# Designing a minibinder for a GyrI-like domain

Our target is a GyrI-like domain-containing protein from an unclassified Acutalibacter.

Target sequence: MLTENAVIERVHLDTPIYMTGLSLVSSGLPPAFESLGLLWDRFHNNGSIPYTVDPPVEIGVSINNKDYLVGCQTFIQGQGSGLTSFTIPVGDYIKGSFSAGSFGELVDERLQTIWEDISRWAGEHGIVLSDSFSVEVYPQNTVDLERPEMYCLCPIKGTDL

Starting binder: MKTRSERYLDAAKKAFKRFLRENGLLTPELERAIDEDPNAASVRFFRTKGGLEEAFKYASKPAQLVIFMLLAQ

Predicted starting complex, target first:
């Protein structure tokens, strides 16, 4: 069913969200669209990351004009050889939540339109977005669920790295 | 079932075509070029249409980064 709308809302993050994973820039992968997914494949083959939250949550971070990070949420800041850590700061965000009838539909269709929906919603509400980064959050077992769901976060101006 | 790599490539093609279609810029020739090699097609397009890459960021954040990196080479 492709007619279900995203839920767009302003939220405040009271505590930071920590993630650890792999960096596209550090990976040595070429600048190519294929490398986005290859980075995820490498992450899934990386072995366990310490201090991951339970149940597991996967996170993608786009750092504007700098990097793309893929990994998992951890409950403390962490580092490891060949790993990159990122902290999603306390502050105000526009959250876009959505679901689909499959993981394929979630990524191929809904994820591809959410940024426009967030941008339009922010404009309609007189909210100025920060361009410094954006976040994709994949709750546990998104790939395996019959009706997977995920959400994205776009920082509001004033919530910066 | 597609791998995440295959999905991201397909998603990038769809996002680019959707962006072009919405702006009245998609032609059958350009659509075919994107389907054959979206990396090369995006470089050719954005190199000749400077300024539109900023608008593309609202279609796909990770794809916009890839285009930025490709153009910086």
């Amino acid at each position: 069913m492709l007619t279900e709308n995203a839920v767009i809302e302003r939220v405040h993050l009271d505590t930071p969200i920590y993630m650890t994973g792999l960096s596209l820039v550090s990976s040595g992968l070429p600048p190519a669209f294929e490398s986005l997914g290859l980075l995820w494949d490498r992450f899934h083959n990386n072995g366990s990351i310490p201090y991951t939250v339970d149940p597991p949550v996967e996170i993608g971070v786009s750092i504007n004009n700098k990097d793309y990070l893929v990994g998992c949420q951890t409950f403390i800041q962490g580092q490891g050889s060949g790993l990159t850590s990122f902290t999603i700061p306390v502050g105000d965000y526009i959250k876009g939540s959505f679901s689909a009838g499959s993981f394929g539909e979630l990524v191929d269709e809904r994820l591809q339109t959410i940024w426009e929906d967030i941008s339009r919603w922010a404009g309609e509400h007189g909210i100025v977005l920060s361009d410094s980064f954006s976040v994709e959050v994949y709750p546990q077992n998104t790939v395996d669920l019959e009706r997977p769901e995920m959400y994205c976060l776009c920082p509001i101006k004033g919530t910066d790295l | 079932m597609k791998t995440r790599s295959e999905r991201y490539l397909d998603a990038a093609k769809k996002a680019f075509k959707r962006f072009l279609r919405e702006n009245g810029l998609l032609t059958p020739e350009l659509e075919r070029a994107i389907d054959e090699d979206p990396n090369a097609a995006s470089v050719r397009f954005f190199r000749t249409k400077g300024g539109l890459e900023e608008a593309f960021k609202y279609a796909s954040k990770p794809a916009q980064l890839v285009i930025f990196m490709l153009l910086a080479q």

Every structure and every effect on binding here is a computer prediction, and none has been measured.

## The fourth helix and the loop leading into it

We begin with L65I, and with it in place the binder is predicted to outperform the starting design. Leu65, in the binder's fourth helix, lies along target residues Asn65, Lys66, Asp67 and Tyr68. Isoleucine, which branches closer to the backbone, touches Asn64 and Asp67 instead. Elsewhere, binder Met69 reaches target Leu24, while binder Tyr8 loses a hydrogen bond to target Tyr68. The two side chains are the same size, so the gain probably comes from shape. We keep L65I.

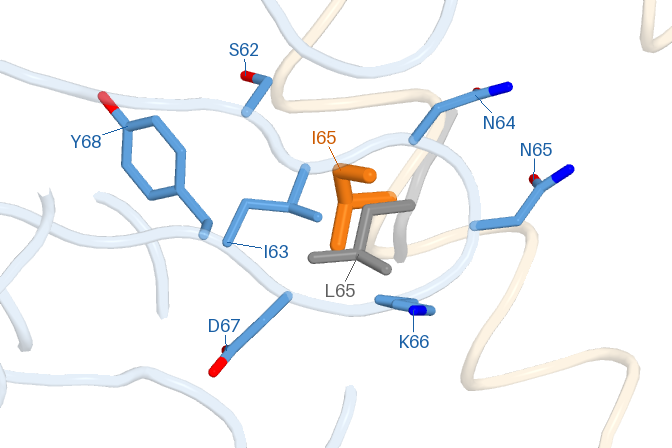
L65I beside target residues Ser62 through Tyr68, with the old side chain in gray, the new one in orange and the target's residues in blue. The close-ups each come from a single predicted structure, whose polar contacts are dashed; the discussion ignores those that don't recur across predictions.

Now P62F, in the same helix. Relative to the best design so far, it weakens the predicted association. Pro62 rests against target Leu36 and Tyr68. Phenylalanine keeps Leu36 and trades Tyr68 for Leu111 and Glu136. Other contacts shift both ways, and the losses include the salt bridge from binder Arg7 to target Asp108 and the contact of binder Lys61 with target Ser134. A large, rigid ring may fit only by unsettling its neighbors.

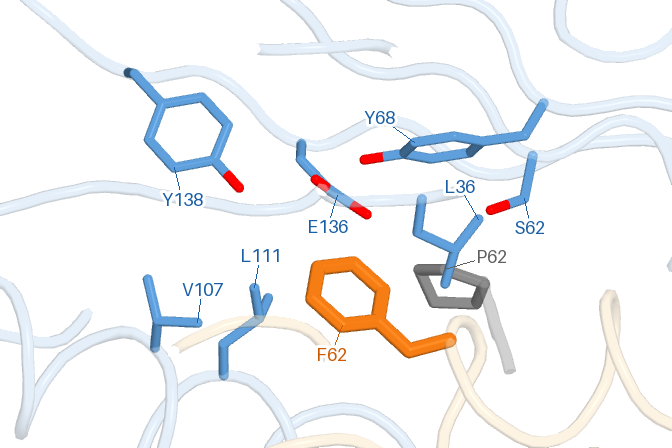
P62F among target residues including Leu36, Tyr68, Leu111 and Glu136.

What about P62M? Taken on its own, it appears to be binding-neutral in the model. Methionine meets the same target Leu36 and Tyr68 as proline, and the binder's first helix gains some contacts and loses others. A flexible chain can apparently adapt to this site, but it brings no advantage, so Pro62 stays.

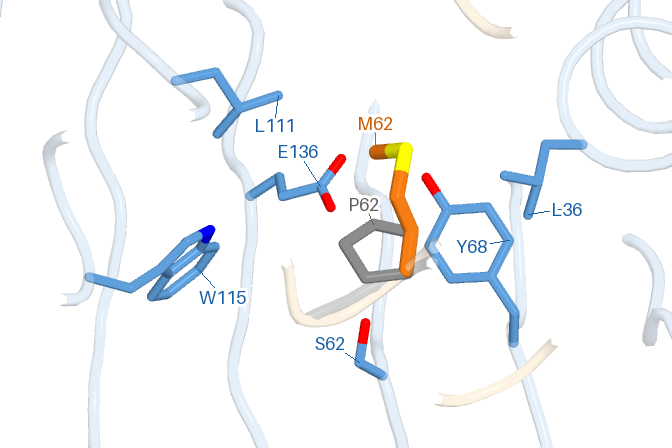
P62M with target Leu36, Tyr68 and nearby residues.

Further along the helix comes L70M. With the best design so far as the baseline, it raises predicted affinity. Leu70 touches only target Pro31, whereas methionine holds on to Pro31 and also reaches Phe33. Sulfur sits well against aromatic rings, and the longer, unbranched chain plausibly covers more of this hydrophobic patch. We carry L70M forward alongside L65I.

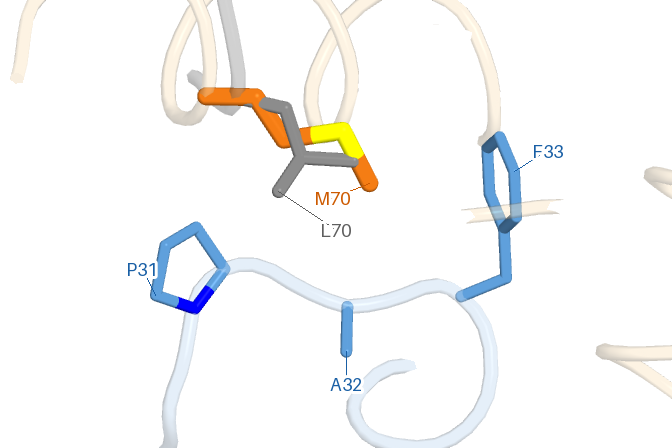
L70M beside target Pro31, Ala32 and Phe33.

With K57P, in the loop before this helix, the binder is predicted to underperform the best design so far. Lys57 lies against target Asp131 and forms a salt bridge with it, while proline finds no lasting partner on the target. The lost charge pair is the likely cost, although proline could also constrain the loop. We keep the lysine.

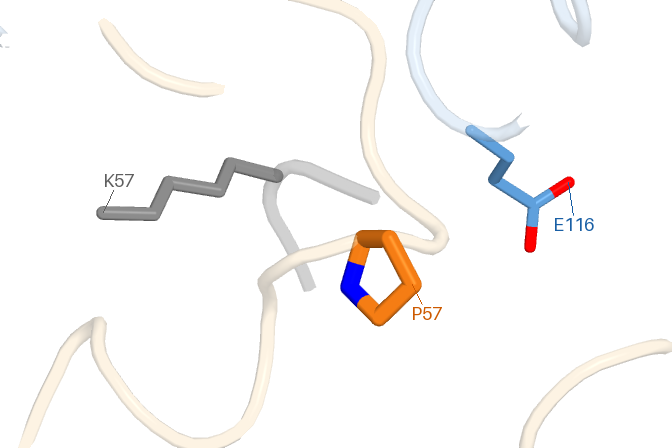
K57P and target Glu116, with the old binder laid onto the new pose.

## Around the target's Phe33

We move to the binder's third helix, where N39D weakens the modelled association relative to the best design so far. Asn39 touches target Ala32 and Phe33, and it makes hydrogen bonds to the Phe33 backbone and to Glu34. Aspartate keeps Ala32 and the backbone bond, but loses the other contact with Phe33 and the bond to Glu34. Binder Tyr8 picks up target Val107, evidently without making up the difference. We have replaced an amide that can donate a hydrogen bond with a negative charge, probably an unwelcome neighbor for a glutamate.

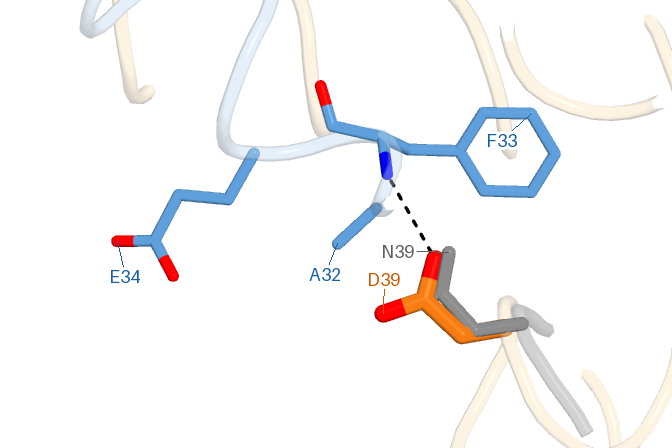
N39D facing target Ala32, Phe33 and Glu34.

One turn along, S42K on its own appears to disfavor binding strongly in the prediction. Little Ser42 sits against target Phe33. With lysine there, the binder can no longer be placed reliably on the target, so we have no new contacts to read. A long, charged chain is presumably a poor match for a close approach to an aromatic ring.

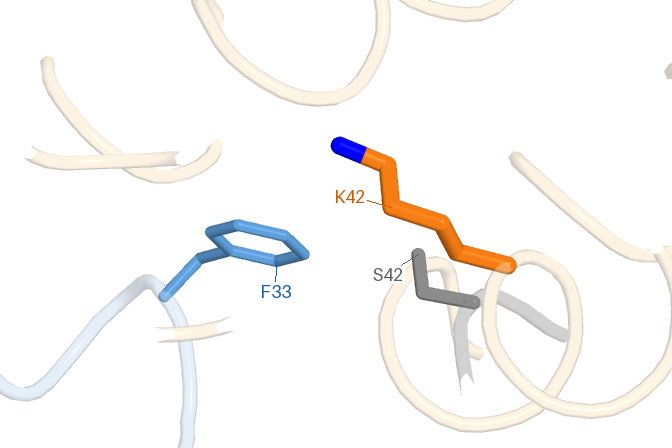
S42K shown with target Phe33.

In the first helix, A12V sharply lowers predicted affinity from the baseline of the best design so far. Ala12 touches target Phe33, and so does valine, so the contacts alone don't explain the drop. Perhaps there is no room for two more methyl groups, or the helix suffers from a residue less suited to it than alanine. Ala12 stays.

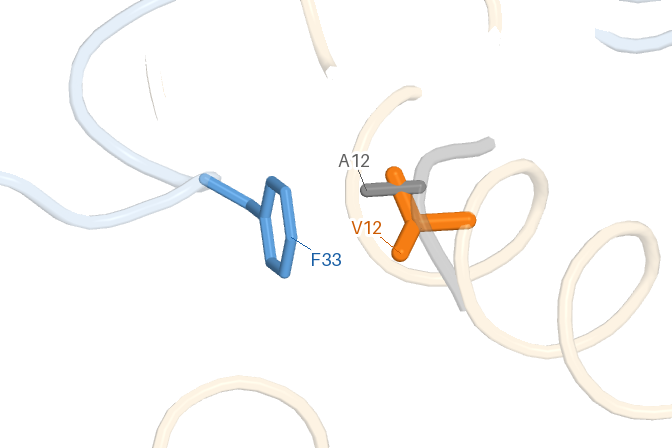
A12V next to target Phe33.

Back in the third helix, with N39F in place, the binder is predicted to fall far short of the best design so far. The model gives no trustworthy arrangement of the complex. You might expect one aromatic ring to welcome another, but phenylalanine is bulky and cannot make either of asparagine's hydrogen bonds, to the target's Phe33 backbone or to Glu34. Either drawback could matter.

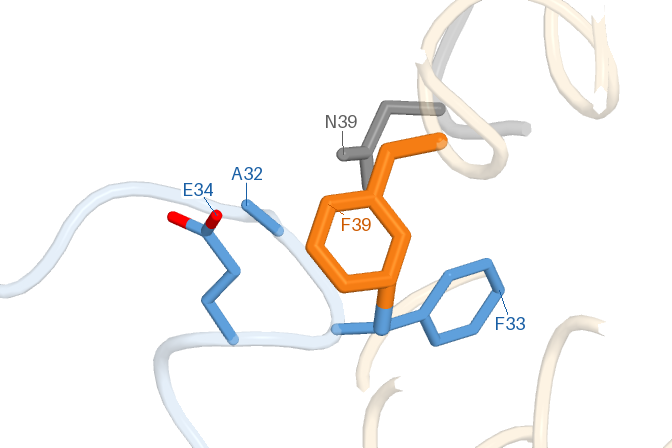
N39F shown with target Ala32, Phe33 and Glu34.

## The first and third helices along the target's helical face

Relative to the best design so far, S5H greatly weakens the predicted association. Ser5, early in the first helix, makes a hydrogen bond to the backbone of target Glu34 and touches Leu38. Histidine keeps Leu38, adds Gly37 and bonds to Asp41, but gives up the backbone bond. Notice that new contacts are no guarantee of a better design. The short serine probably lets the two helices sit together in a way the larger ring cannot.

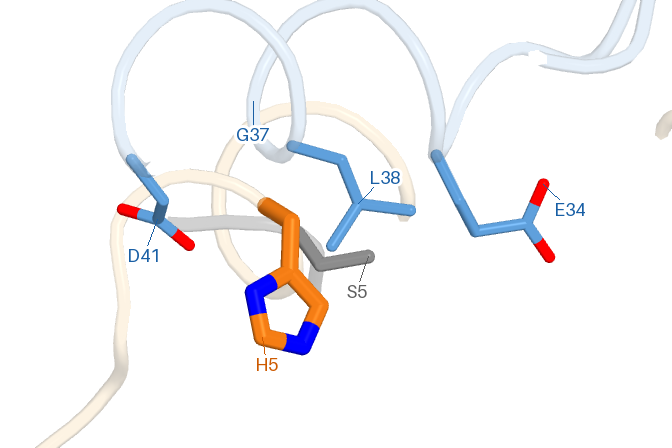
S5H among target Glu34, Gly37, Leu38 and Asp41.

Taken alone, N39P appears highly unfavorable for modelled binding, and the binder's position becomes uncertain. Proline has no side-chain group to replace asparagine's bonds to target Phe33 and Glu34. It also restricts the backbone and may distort the third helix.

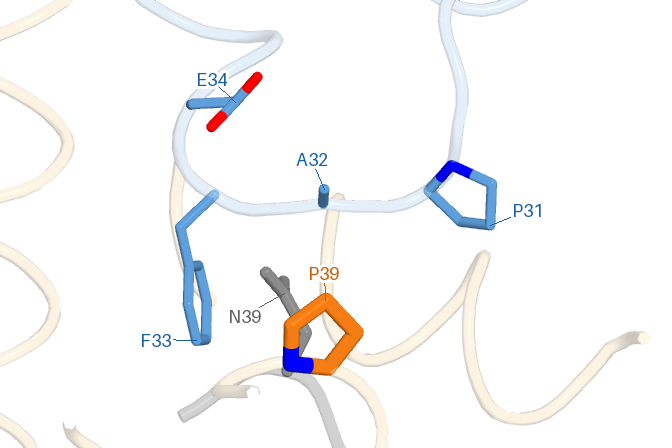
N39P shown with target residues Pro31 through Glu34.

Next door, P38F lowers computed affinity against the best design so far. Both proline and phenylalanine touch target Phe33, but with the larger residue, binder Ser42 loses its own contact with that ring. The phenylalanine may displace a useful neighbor, or the start of this helix may benefit from proline's rigidity. Pro38 remains.

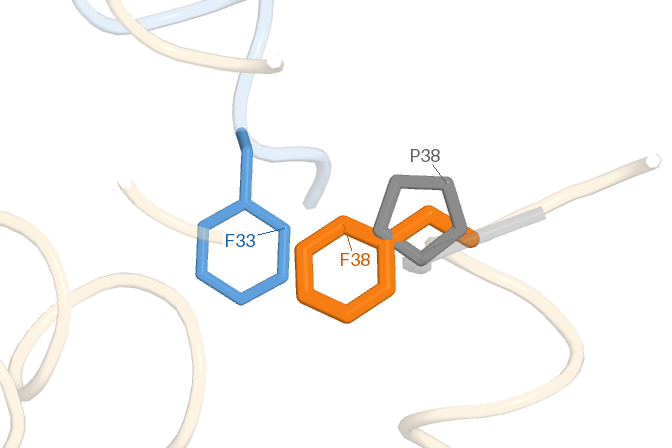
P38F beside target Phe33.

With N39E in place, the binder is predicted to perform far below the best design so far. Like asparagine, glutamate touches target Ala32 and Phe33 and bonds to the Phe33 backbone. But the bond to Glu34 goes, as does the contact between binder Ser42 and target Phe33. This looks like aspartate's charge problem, made worse by extra length. None of these replacements at position 39 can donate a side-chain hydrogen bond, which may be why asparagine does better than all of them.

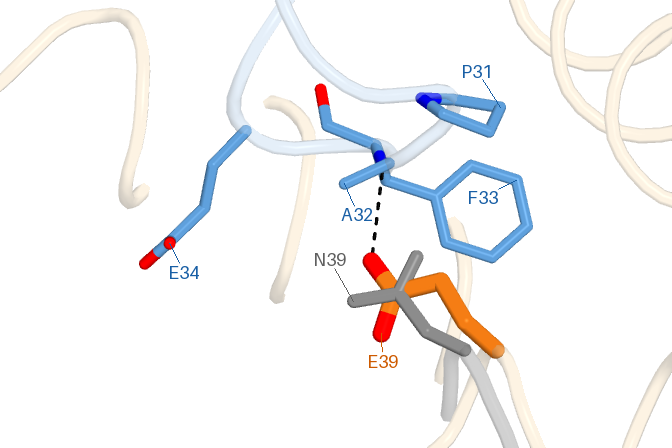
N39E facing target residues Pro31 through Glu34.

## The surface around the target's Leu36 and Phe33

In the fourth helix, V66F drastically weakens the predicted association relative to the best design so far. Val66 nestles against target Ala32, Phe33 and Leu36. With phenylalanine, the model cannot settle on a bound position. Both residues are hydrophobic, so the likely trouble is a ring too large for the space.

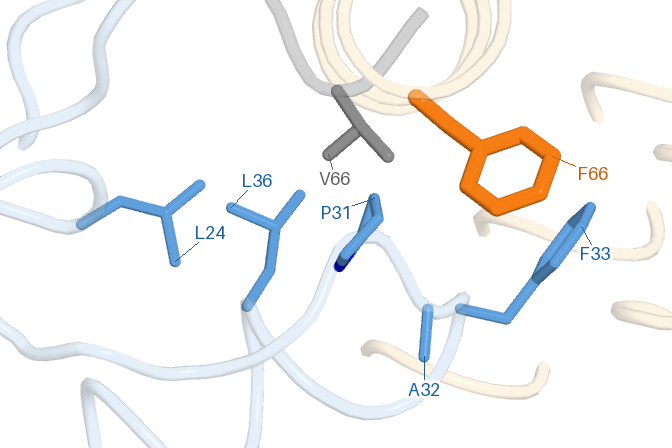
V66F shown with target Ala32, Phe33, Leu36 and their neighbors.

Y8L, in the first helix, appears on its own to be a major setback for predicted binding. Tyr8 spans target Leu36, Gly37 and Trp40 and makes a hydrogen bond to Trp40. Leucine keeps only Leu36, and target Gly37 exchanges binder Arg4 for Ser5 as a partner. Glycine leaves an open surface that suits a flat ring, so we probably lose both a good fit and a polar anchor. We retain Tyr8.

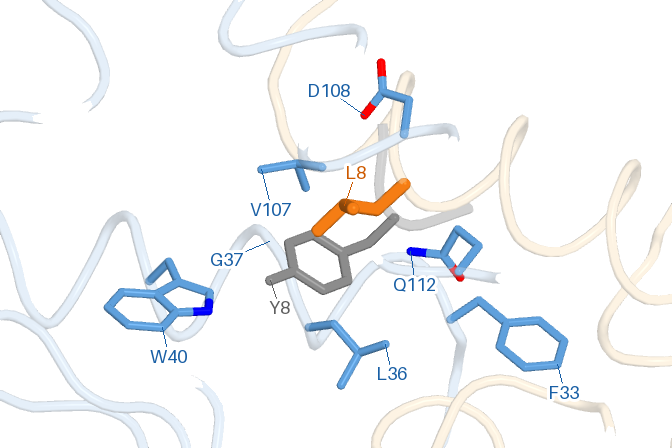
Y8L among target residues including Leu36, Gly37 and Trp40.

Measured against the best design so far, S42T raises predicted affinity. Serine and threonine both touch target Phe33 from the third helix, so a new partner is not the explanation. Threonine keeps the hydroxyl and adds one methyl group, which may fill a small gap beside the ring where lysine was too much. S42T joins L65I and L70M.

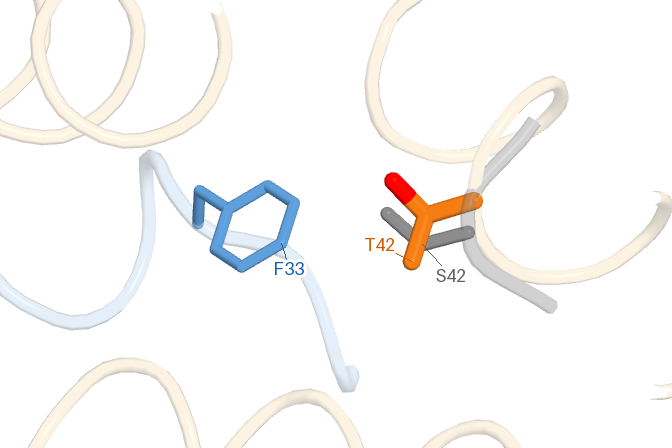
S42T against target Phe33.

## The binder's C-terminal end

With Q73D in place, the binder is predicted to roughly match the best design so far. Gln73, at the tip of the chain, touches target Pro31, while aspartate makes no persistent contact. That peripheral touch seems to contribute little. With nothing gained, we stay with glutamine.

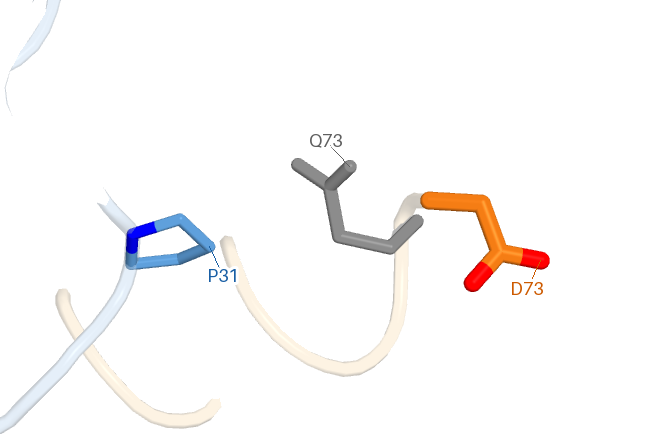
Q73D near target Pro31.

V66I leaves the predicted association essentially unchanged relative to the best design so far. Isoleucine meets the same target Ala32, Phe33 and Leu36 as valine, while binder Leu9 loses its contact with Phe33. This site in the fourth helix seems to accept one extra carbon, though not a whole ring. We keep valine.

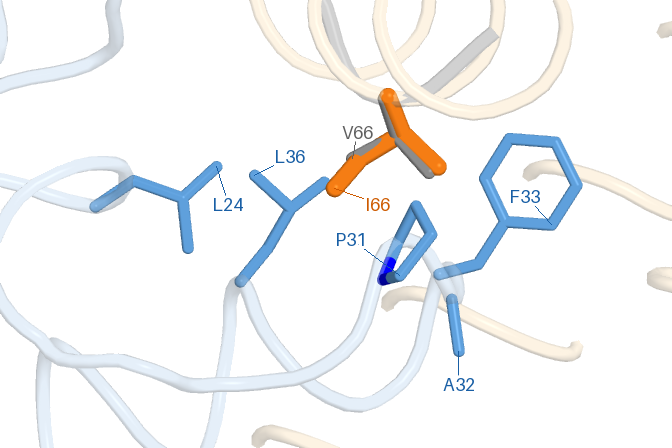
V66I with target Ala32, Phe33, Leu36 and their neighbors.

## What this target asks of a binder

The best design overall is S42T+L65I+L70M. It is predicted to bind far better than the starting design, and its interface is modelled with confidence.

Final binder: MKTRSERYLDAAKKAFKRFLRENGLLTPELERAIDEDPNAATVRFFRTKGGLEEAFKYASKPAQIVIFMMLAQ

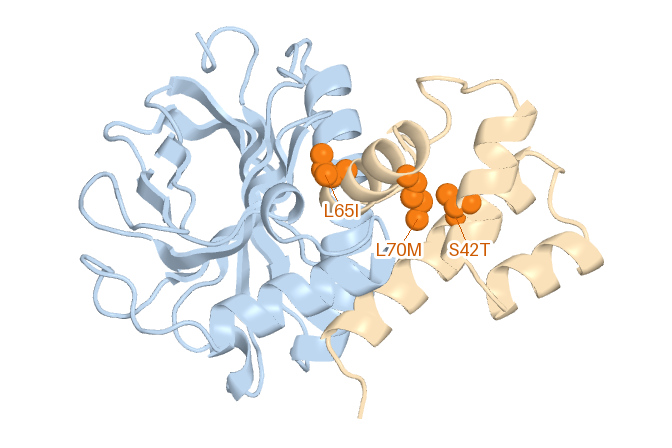
The final complex, with the target in pale blue, the binder in pale orange and the side chains that differ from the start as orange spheres.

The predictions favor a close fit around target Phe33 and its neighbors Pro31, Ala32 and Leu36. On the binder, that means alanine at 12, threonine at 42, valine or isoleucine at 66, and a flexible methionine at 70. Proline suits position 38, and proline or methionine suits 62. Isoleucine is preferred to leucine at 65, beside the target's Asp67.

They also favor specific polar anchors: binder Ser5 on the backbone of target Glu34, Tyr8 on Trp40, and Asn39 on both Glu34 and the Phe33 backbone. Binder Lys57 appears worth keeping too, although its salt bridge to target Asp131 is not seen in the final model. Position 73 seems less demanding.

What the predictions discourage is phenylalanine at 38, 39, 62 or 66, added bulk at 5 or 12, lysine at 42, an acid at 39, proline at 39 or 57, and giving up the tyrosine at 8. In these models, the target rewards small refinements of shape that leave the main anchors in place.